# Designing a minibinder for an archaeal PadR domain

Our target is the transcription regulator PadR N-terminal domain-containing protein from a Thermoprotei archaeon.

Target sequence: MHLLGGYLGIPSINPSGDPLVHGGRCSLLELLILAMLIKEGSAHGYALYKQILEVTRMCWNPSIGTIYRLLNDMAGRGLVAKDLGDRRHRYSITSKGVEYFTSRAQTPLTSKAGVLAAMLEAYFKIAEGEPGLIAGPLKERLKTLRGVLHKYRRLLE

Starting minibinder sequence: QEEEEELEEMSLEEFMAEMREDTQNFLAQFEALQEEEEEEEEEEEEELLEEMMEDFMDYLEEEFSKYESREGEELLEELKRQLRRALRRKRQ

The predicted pose of the binder on its target:
Amino acid sequence: MHLLGGYLGIPSINPSGDPLVHGGRCSLLELLILAMLIKEGSAHGYALYKQILEVTRMCWNPSIGTIYRLLNDMAGRGLVAKDLGDRRHRYSITSKGVEYFTSRAQTPLTSKAGVLAAMLEAYFKIAEGEPGLIAGPLKERLKTLRGVLHKYRRLLE
Amino acid sequence: QEEEEELEEMSLEEFMAEMREDTQNFLAQFEALQEEEEEEEEEEEEELLEEMMEDFMDYLEEEFSKYESREGEELLEELKRQLRRALRRKRQ
Repeated sequence: MHLLGGYLGIPSINPSGDPLVHGGRCSLLELLILAMLIKEGSAHGYALYKQILEVTRMCWNPSIGTIYRLLNDMAGRGLVAKDLGDRRHRYSITSKGVEYFTSRAQTPLTSKAGVLAAMLEAYFKIAEGEPGLIAGPLKERLKTLRGVLHKYRRLLE
Repeated sequence: QEEEEELEEMSLEEFMAEMREDTQNFLAQFEALQEEEEEEEEEEEEELLEEMMEDFMDYLEEEFSKYESREGEELLEELKRQLRRALRRKRQ
């Protein structure tokens, strides 16, 4: 439990390893990097940084240095490979990285999907009377989510 | 049609503006990190800075290869000069 600081109960205990909580090394950010590499096959570190910012920019902006430190850490753990050959400095996921991602991603995916569904149901109920509440970045993010779920809908049947 | 070969759908001017912005953002964070590294005396951070720079230069070269123009080649060389200048600063 966390006590109020000046009538704002902003900080709460977050044991999930949220990227905004220093000291645990952002496991969500690691999972995002691995997810991007699964989707792209390989990428330069800066390209990964830009893609991650597009996902996180409304909430937090990890620094370029943080991304490169995580990439080097994951390379040392065998989760990604650095290609120093003909596609210099591109990163790709290893088989160990895929195993790490699949073993670690289910819990945060399950938790965040449940939270998102509950919040969206409430928000949509209100927005039916005020459609402008679904606009801009929220609408774009929801359209992306809808597309992903539709593309892989057979996995949910 | 040829839309898939032109996946960026950006004009050359828009592309060049984006690369200038990316480079300025990279330099600002690189130089801030470089100043932090000098204060904390960590050799692993020096290697990180070199890797960051090499990766970013390779990223730029790959992006510019999508736009074969003399204007693009001139901008790429200008941006690389700015980047090399930042690397030389840490030896002061």

Every structure and outcome here is a computational prediction, and nothing has been measured.

## 1. D22Q+L48R

We begin with D22Q+L48R in the binder, which is predicted to be harmful. The pair removes a negative charge from helix 2 and adds a positive one to helix 3. Neither the starting design nor this variant settles into a reliable pose, so we have no contacts to explain the result, and we keep the starting sequence.

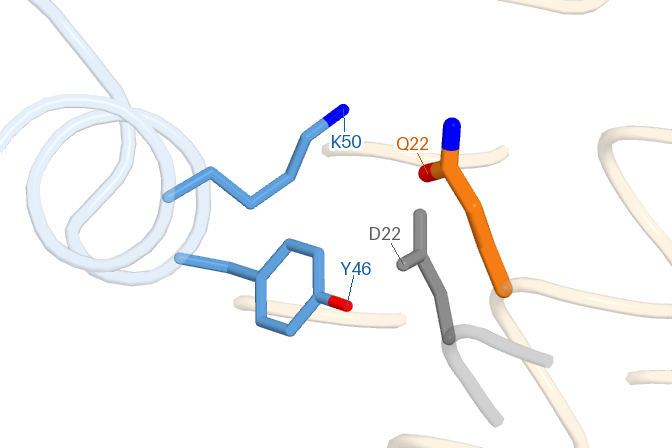
D22Q with target Y46 and K50; in the close-ups, old side chains are gray, new ones orange and target residues blue. Throughout, dashed lines are the polar contacts of just the one model drawn; the discussion ignores those that don't recur across predictions.

## 2. L48F+D58S

L48F+D58S is predicted to improve binding, and we carry both helix 3 mutations forward. Now we have a pose to read. Binder F48 rests against target Y68 and R69, while binder S58 hydrogen-bonds to target H44. A phenyl ring plausibly suits the flat faces of tyrosine and arginine, but we cannot divide the credit between the mutations.

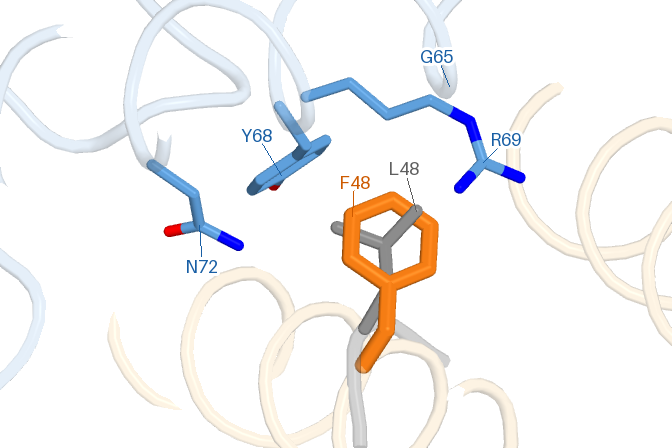
L48F with target G65, Y68, R69 and N72.

## 3. E40M

With E40M, the design ranks higher, so methionine stays. This binder loop position makes no lasting contact with the target before or after, and elsewhere binder E54 loses a hydrogen bond to target H89. The contacts do not explain the gain.

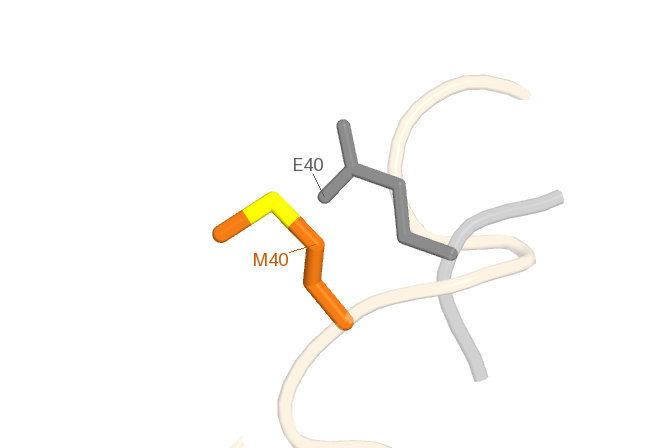
E40M, with no target residue near enough to draw.

## 4. M52P+F56A

M52P+F56A is predicted to impair binding severely, and we discard it. In the best design so far, binder M52 lies against target Y68 and binder F56 against target Y46. The variant has no dependable pose at all. Proline tends to disrupt a helix, and alanine cannot fill the space of a ring, so either mutation could be responsible.

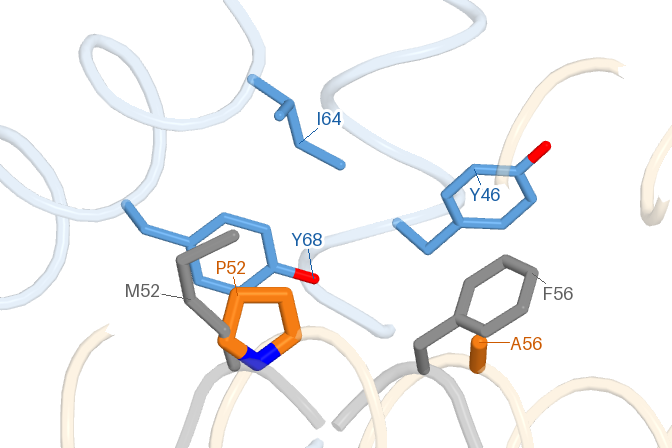
M52P+F56A with target Y46, I64 and Y68.

## 5. Q1S+E62D

Q1S+E62D is predicted to be helpful, and both mutations are kept. The binder's first residue has no steady partner either way. At binder position 62, the shorter aspartate preserves the salt bridge to target R90 and hydrogen-bonds to target H44, where glutamate simply packed. Meanwhile, binder S58 loses its bond to that histidine. Aspartate may fit this site better, though it is not tested alone.

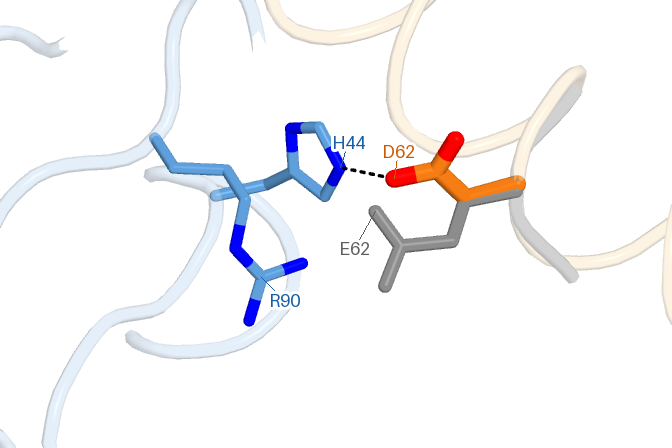
E62D with target H44 and R90.

## 6. F48Y

F48Y makes the design much less likely to bind, by the model. Notice that the binder's ring still lies against target Y68 and R69, and its new hydroxyl even hydrogen-bonds to the backbone of target G65. The contacts alone do not explain such a drop. Perhaps the hydroxyl crowds the site or is costly to pull out of water. We keep phenylalanine.

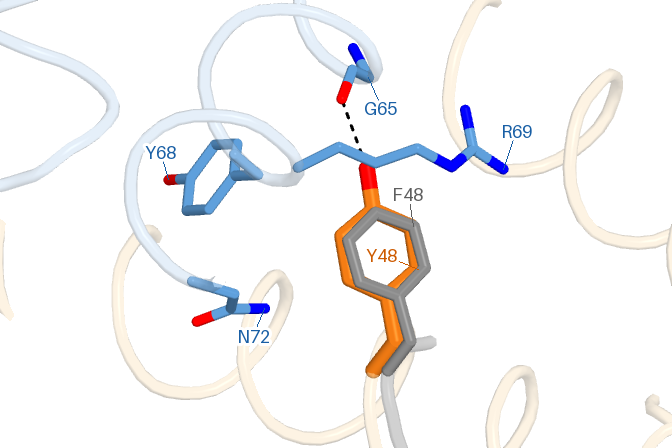
F48Y with target G65, Y68, R69 and N72.

## 7. F26Y+Q29D

Over in helix 2, F26Y+Q29D ranks far lower and is dropped. Binder Y26 touches target Y46 and I64, as phenylalanine did. Binder D29 still bonds to target Y49 and touches I64, but loses glutamine's hydrogen bond to the I64 backbone, which aspartate's carboxylate cannot donate.

Binder D22 and N25 also lose their bonds to target Y46 and Y49, respectively, although binder L33 gains contact with target G65. The weakened polar network is a plausible cause, but the added hydroxyl may contribute.

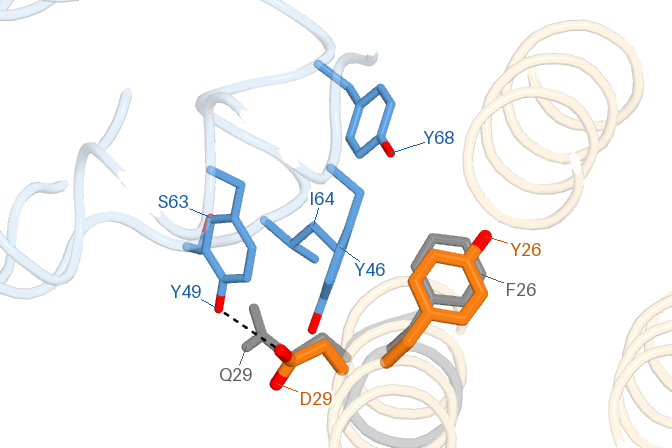
F26Y+Q29D with target Y46, Y49, S63, I64 and Y68.

## 8. E45A

E45A is predicted to be harmless, with no clear benefit. Neither side chain at this helix 3 position holds a steady contact with the target, which fits the result. Binder E54 regains its bond to target H89, but the ranking hardly moves, and we retain glutamate.

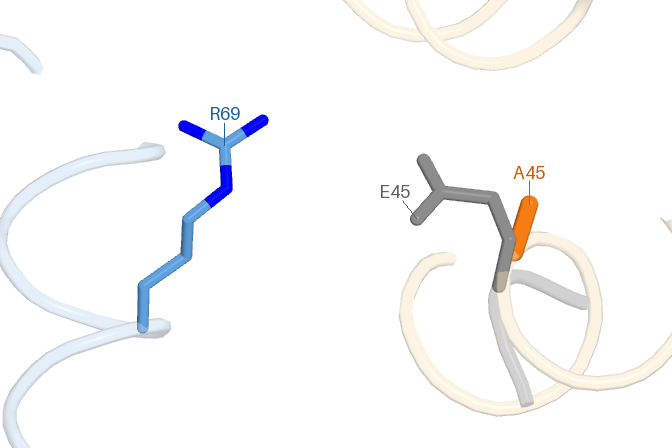
E45A with target R69.

## 9. E51S+F56N

E51S+F56N is expected to be a much weaker binder, so we leave it behind. Binder E51 forms a salt bridge with target K82, whereas serine only grazes target K82 and H89. Asparagine at binder position 56 scarcely reaches target Y46, where phenylalanine sat firmly.

The pose shifts, and binder E18, D22 and N25 lose their polar links to target K50, Y46 and Y49, respectively. Shrinking these helix 3 side chains seems to unsettle helix 2 as well.

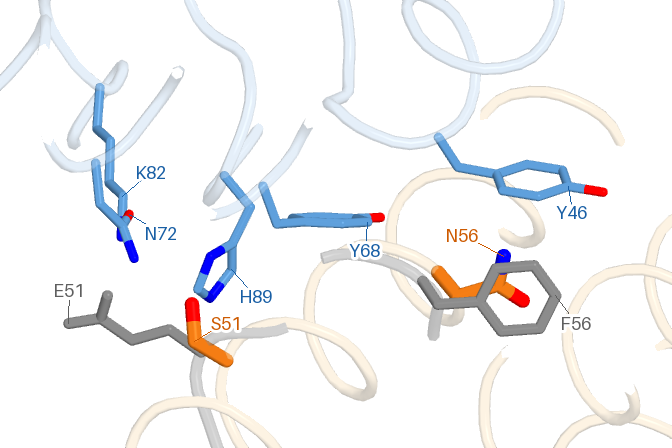
E51S+F56N with target Y46, Y68, N72, K82 and H89.

## 10. Q34L+E36L

Q34L+E36L ranks lower than the best design so far and is set aside. Both positions lie in a binder loop, with no persistent target contact before or after. The leucines add hydrophobic surface without finding a partner, but the contacts offer no direct explanation.

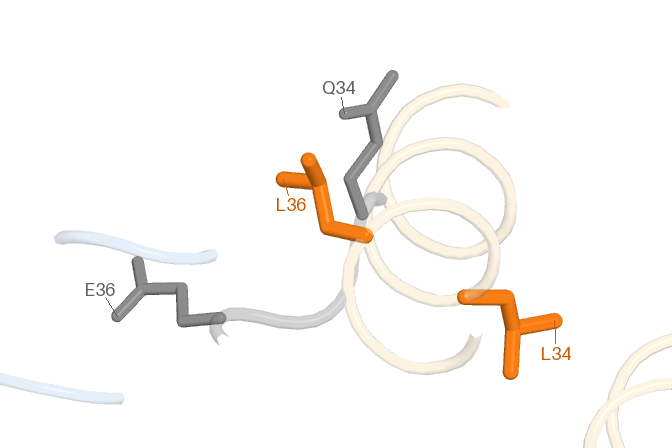
Q34L+E36L, with the old binder laid onto the new pose and no target residue near enough to draw.

## 11. E51K+D55Q

For E51K+D55Q, the model predicts severely impaired binding, and we keep both acids. Reversing the charge at binder position 51 removes the salt bridge to target K82. Binder D55 touches target H44 and Y68 and hydrogen-bonds to Y68 and the backbone of target G45 and Y46. Glutamine gives up those bonds, instead touching target Y68 and H89 and bonding to Y91. Binder D22 also loses its bond to target Y46.

A short carboxylate is well suited to accepting bonds from backbone NH groups, so losing D55 probably matters, although the charge reversal could be costly too.

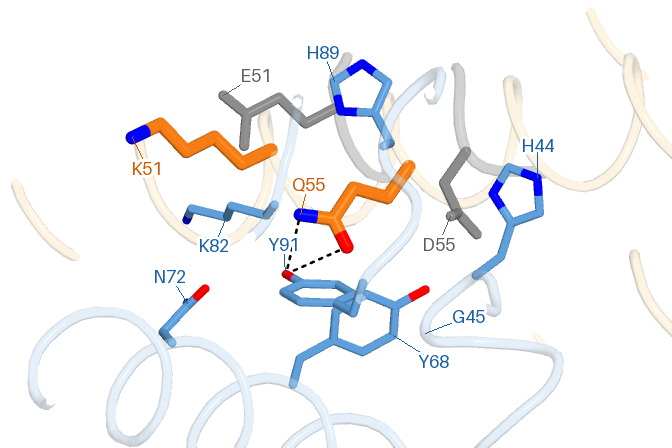
E51K+D55Q with target H44, G45, Y68, K82, H89 and Y91.

## 12. E6A+E35P

E6A+E35P is expected to be a stronger binder, and it becomes the best design so far. Neither position, in helix 1 or the loop, engages the target steadily. But look at the proline's neighbors: the backbone of binder Q34 now hydrogen-bonds to target R69, and binder E36 leans against that arginine. Proline may hold the loop in a useful shape, though we cannot exclude a contribution from E6A.

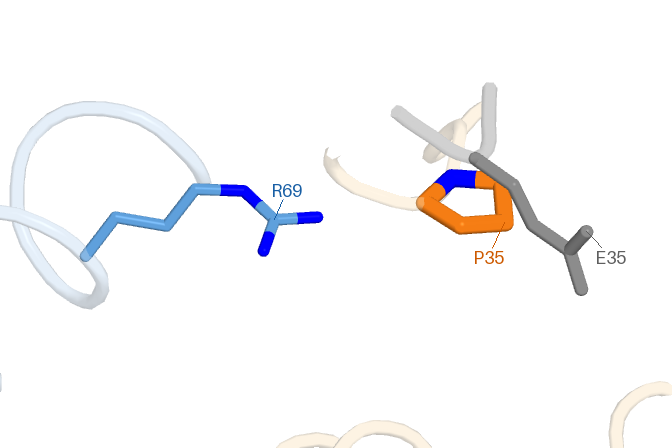
E35P with target R69.

## 13. L33Q+F48E

L33Q+F48E is predicted to be harmful, and we pass over it. Binder L33 only brushes target G65 and R69, while glutamine bonds to the G65 backbone. Binder E48 trades the ring's packing on target Y68 and R69 for a salt bridge to R69.

Binder E51 gains a bond to target N72. However, binder N25 and Q29 lose their bonds to target Y49, which Q29 now just touches, and binder Y59 loses its bond to target K50. The new polar contacts apparently do not repay what is lost.

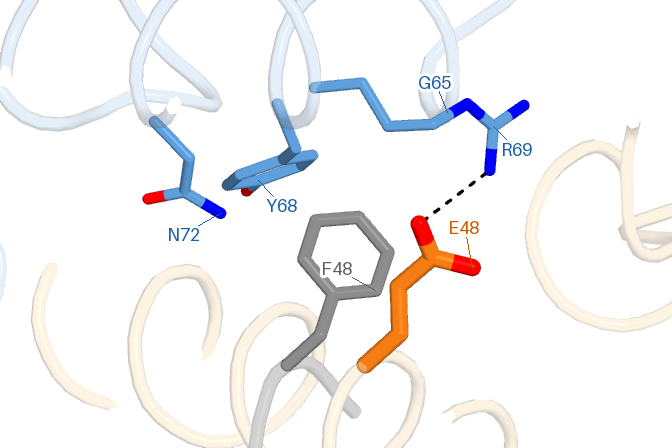
F48E with target G65, Y68, R69 and N72.

## 14. Q29I+Y59D

Q29I+Y59D ranks far lower, and neither mutation is kept. Isoleucine cannot make binder Q29's hydrogen bonds to target Y49 and the I64 backbone, and it touches target G65 instead. Binder Y59 lies across target H44, Y46 and A47 and bonds to K50. Its replacement, aspartate, touches target Y46 and bonds to Y68 and the G45 and Y46 backbone.

Those bonding partners previously belonged to binder D55. The binder has adopted a different pose, so these bonds reflect a rearranged interface.

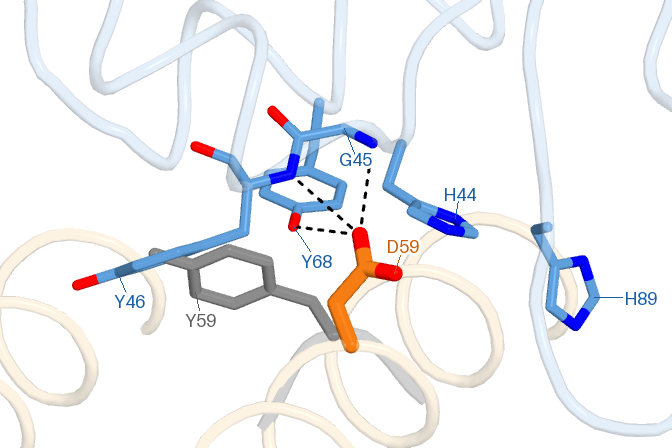
Y59D with target H44, G45, Y46, Y68 and H89, the old binder laid onto the new pose.

## 15. M40L+E51P

With M40L+E51P, the design is far less likely to bind, by the model, and we move on without it. Binder position 40 still has no steady partner. Binder E51 has a salt bridge to target K82 and a backbone hydrogen bond to target H89; proline loses both and hardly reaches K82. It may also distort helix 3, making it the likelier cause, although the pairing leaves that open.

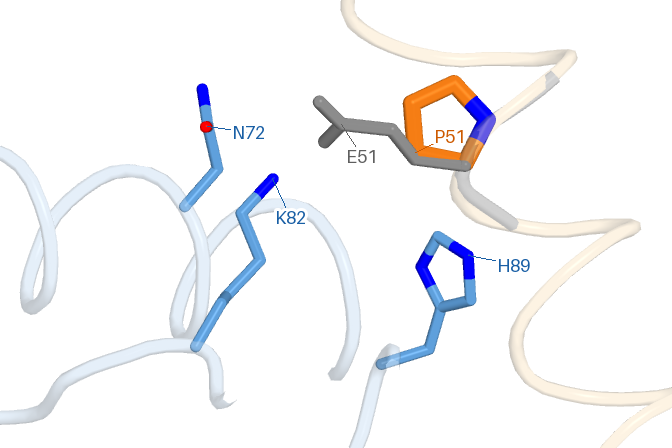
E51P with target N72, K82 and H89.

## 16. Q34E+Y59H

Q34E+Y59H is predicted to impair binding and is not adopted. The backbone bond from binder position 34 to target R69 disappears. Histidine at binder position 59 still touches target H44 and Y46, but loses tyrosine's contact with A47 and its bond to K50. The smaller ring probably lacks the reach, though either mutation could account for the decline.

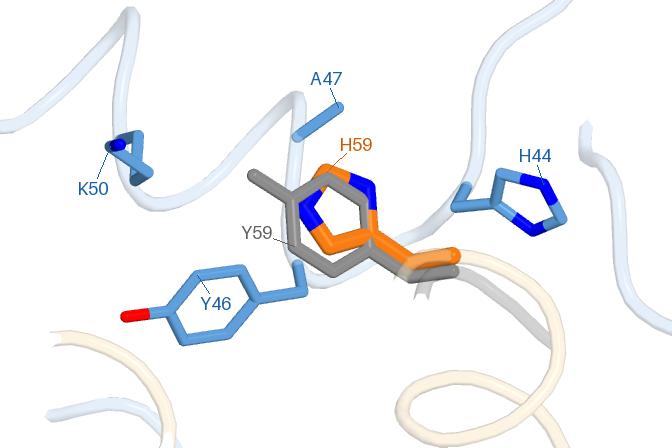
Y59H with target H44, Y46, A47 and K50.

## 17. R70P

R70P leaves the ranking essentially unchanged. This position, in binder helix 4, has no lasting target contact with either residue, which may be why proline is tolerated here. With nothing gained, arginine stays.

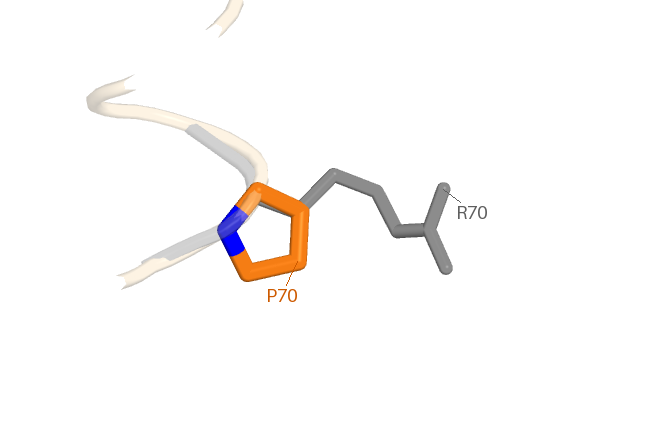
R70P, with the old binder laid onto the new pose and no target residue near enough to draw.

## 18. S58Y

S58Y is predicted to be neutral, so we keep serine. Binder S58 only skims target H44, R88 and H89. Tyrosine packs against H89 and hydrogen-bonds to it, and binder D62 gains packing with target H44. These extra contacts bring no clear advantage, suggesting that this position has some freedom.

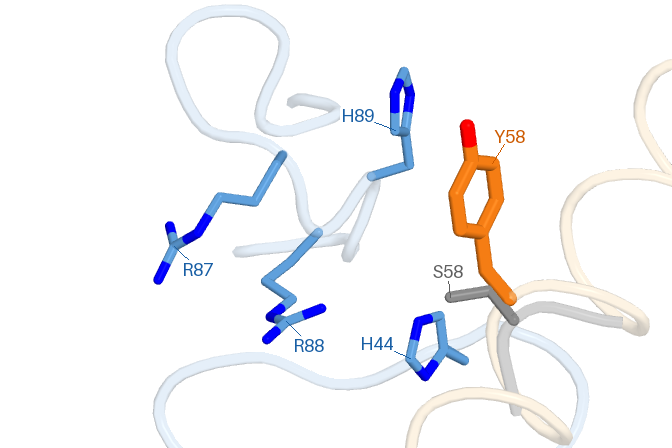
S58Y with target H44, R87, R88 and H89.

## What this target wants from a binder

The best design overall comes from variant 12 and carries Q1S+E6A+E35P+E40M+L48F+D58S+E62D. It ranks far above the start, and its predicted interface is confident.

Final sequence: SEEEEALEEMSLEEFMAEMREDTQNFLAQFEALQPEEEEMEEEEEEEFLEEMMEDFMSYLEDEFSKYESREGEELLEELKRQLRRALRRKRQ

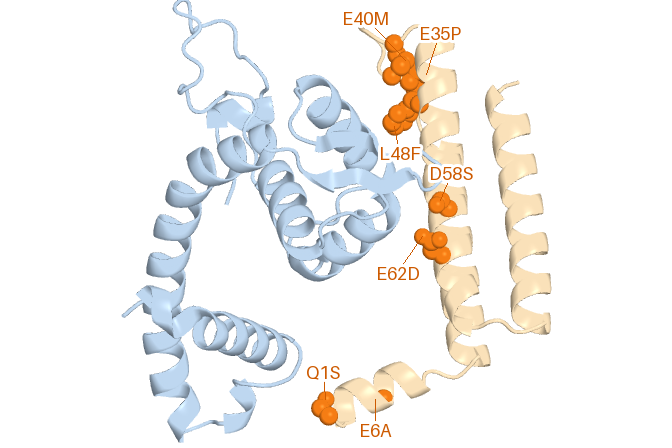
The final complex, with the target pale blue, the binder pale orange and side chains that differ from the start shown as orange spheres.

The predictions favor a hydrophobic core of binder F26, F48, M52 and F56 against target Y46, I64, Y68 and the side of R69. At binder position 48, phenylalanine is strongly preferred to tyrosine. Binder position 59 appears to need tyrosine's reach, covering target H44, Y46 and A47 while bonding to K50.

Around that core, the model favors acids facing basic residues: binder E18 and D22 at target K50, E51 at K82, and D62 at R90. Binder E36 and E45 also pair with target R69, beside the loop containing binder P35, although E45 seemed dispensable earlier. Hydrogen bonds complete the fit, with binder D55 meeting the backbone of target G45 and Y46, binder N25 and Q29 meeting target Y49, and Q29 also reaching the target I64 backbone.

Remembering that most mutations came in pairs, the predictions argue against proline in the contacting stretch of helix 3, against removing the acids at binder positions 51 and 55, and against trading the binder's interface rings for small or charged side chains. They favor preserving this packing and its polar network over simply adding another hydrogen bond.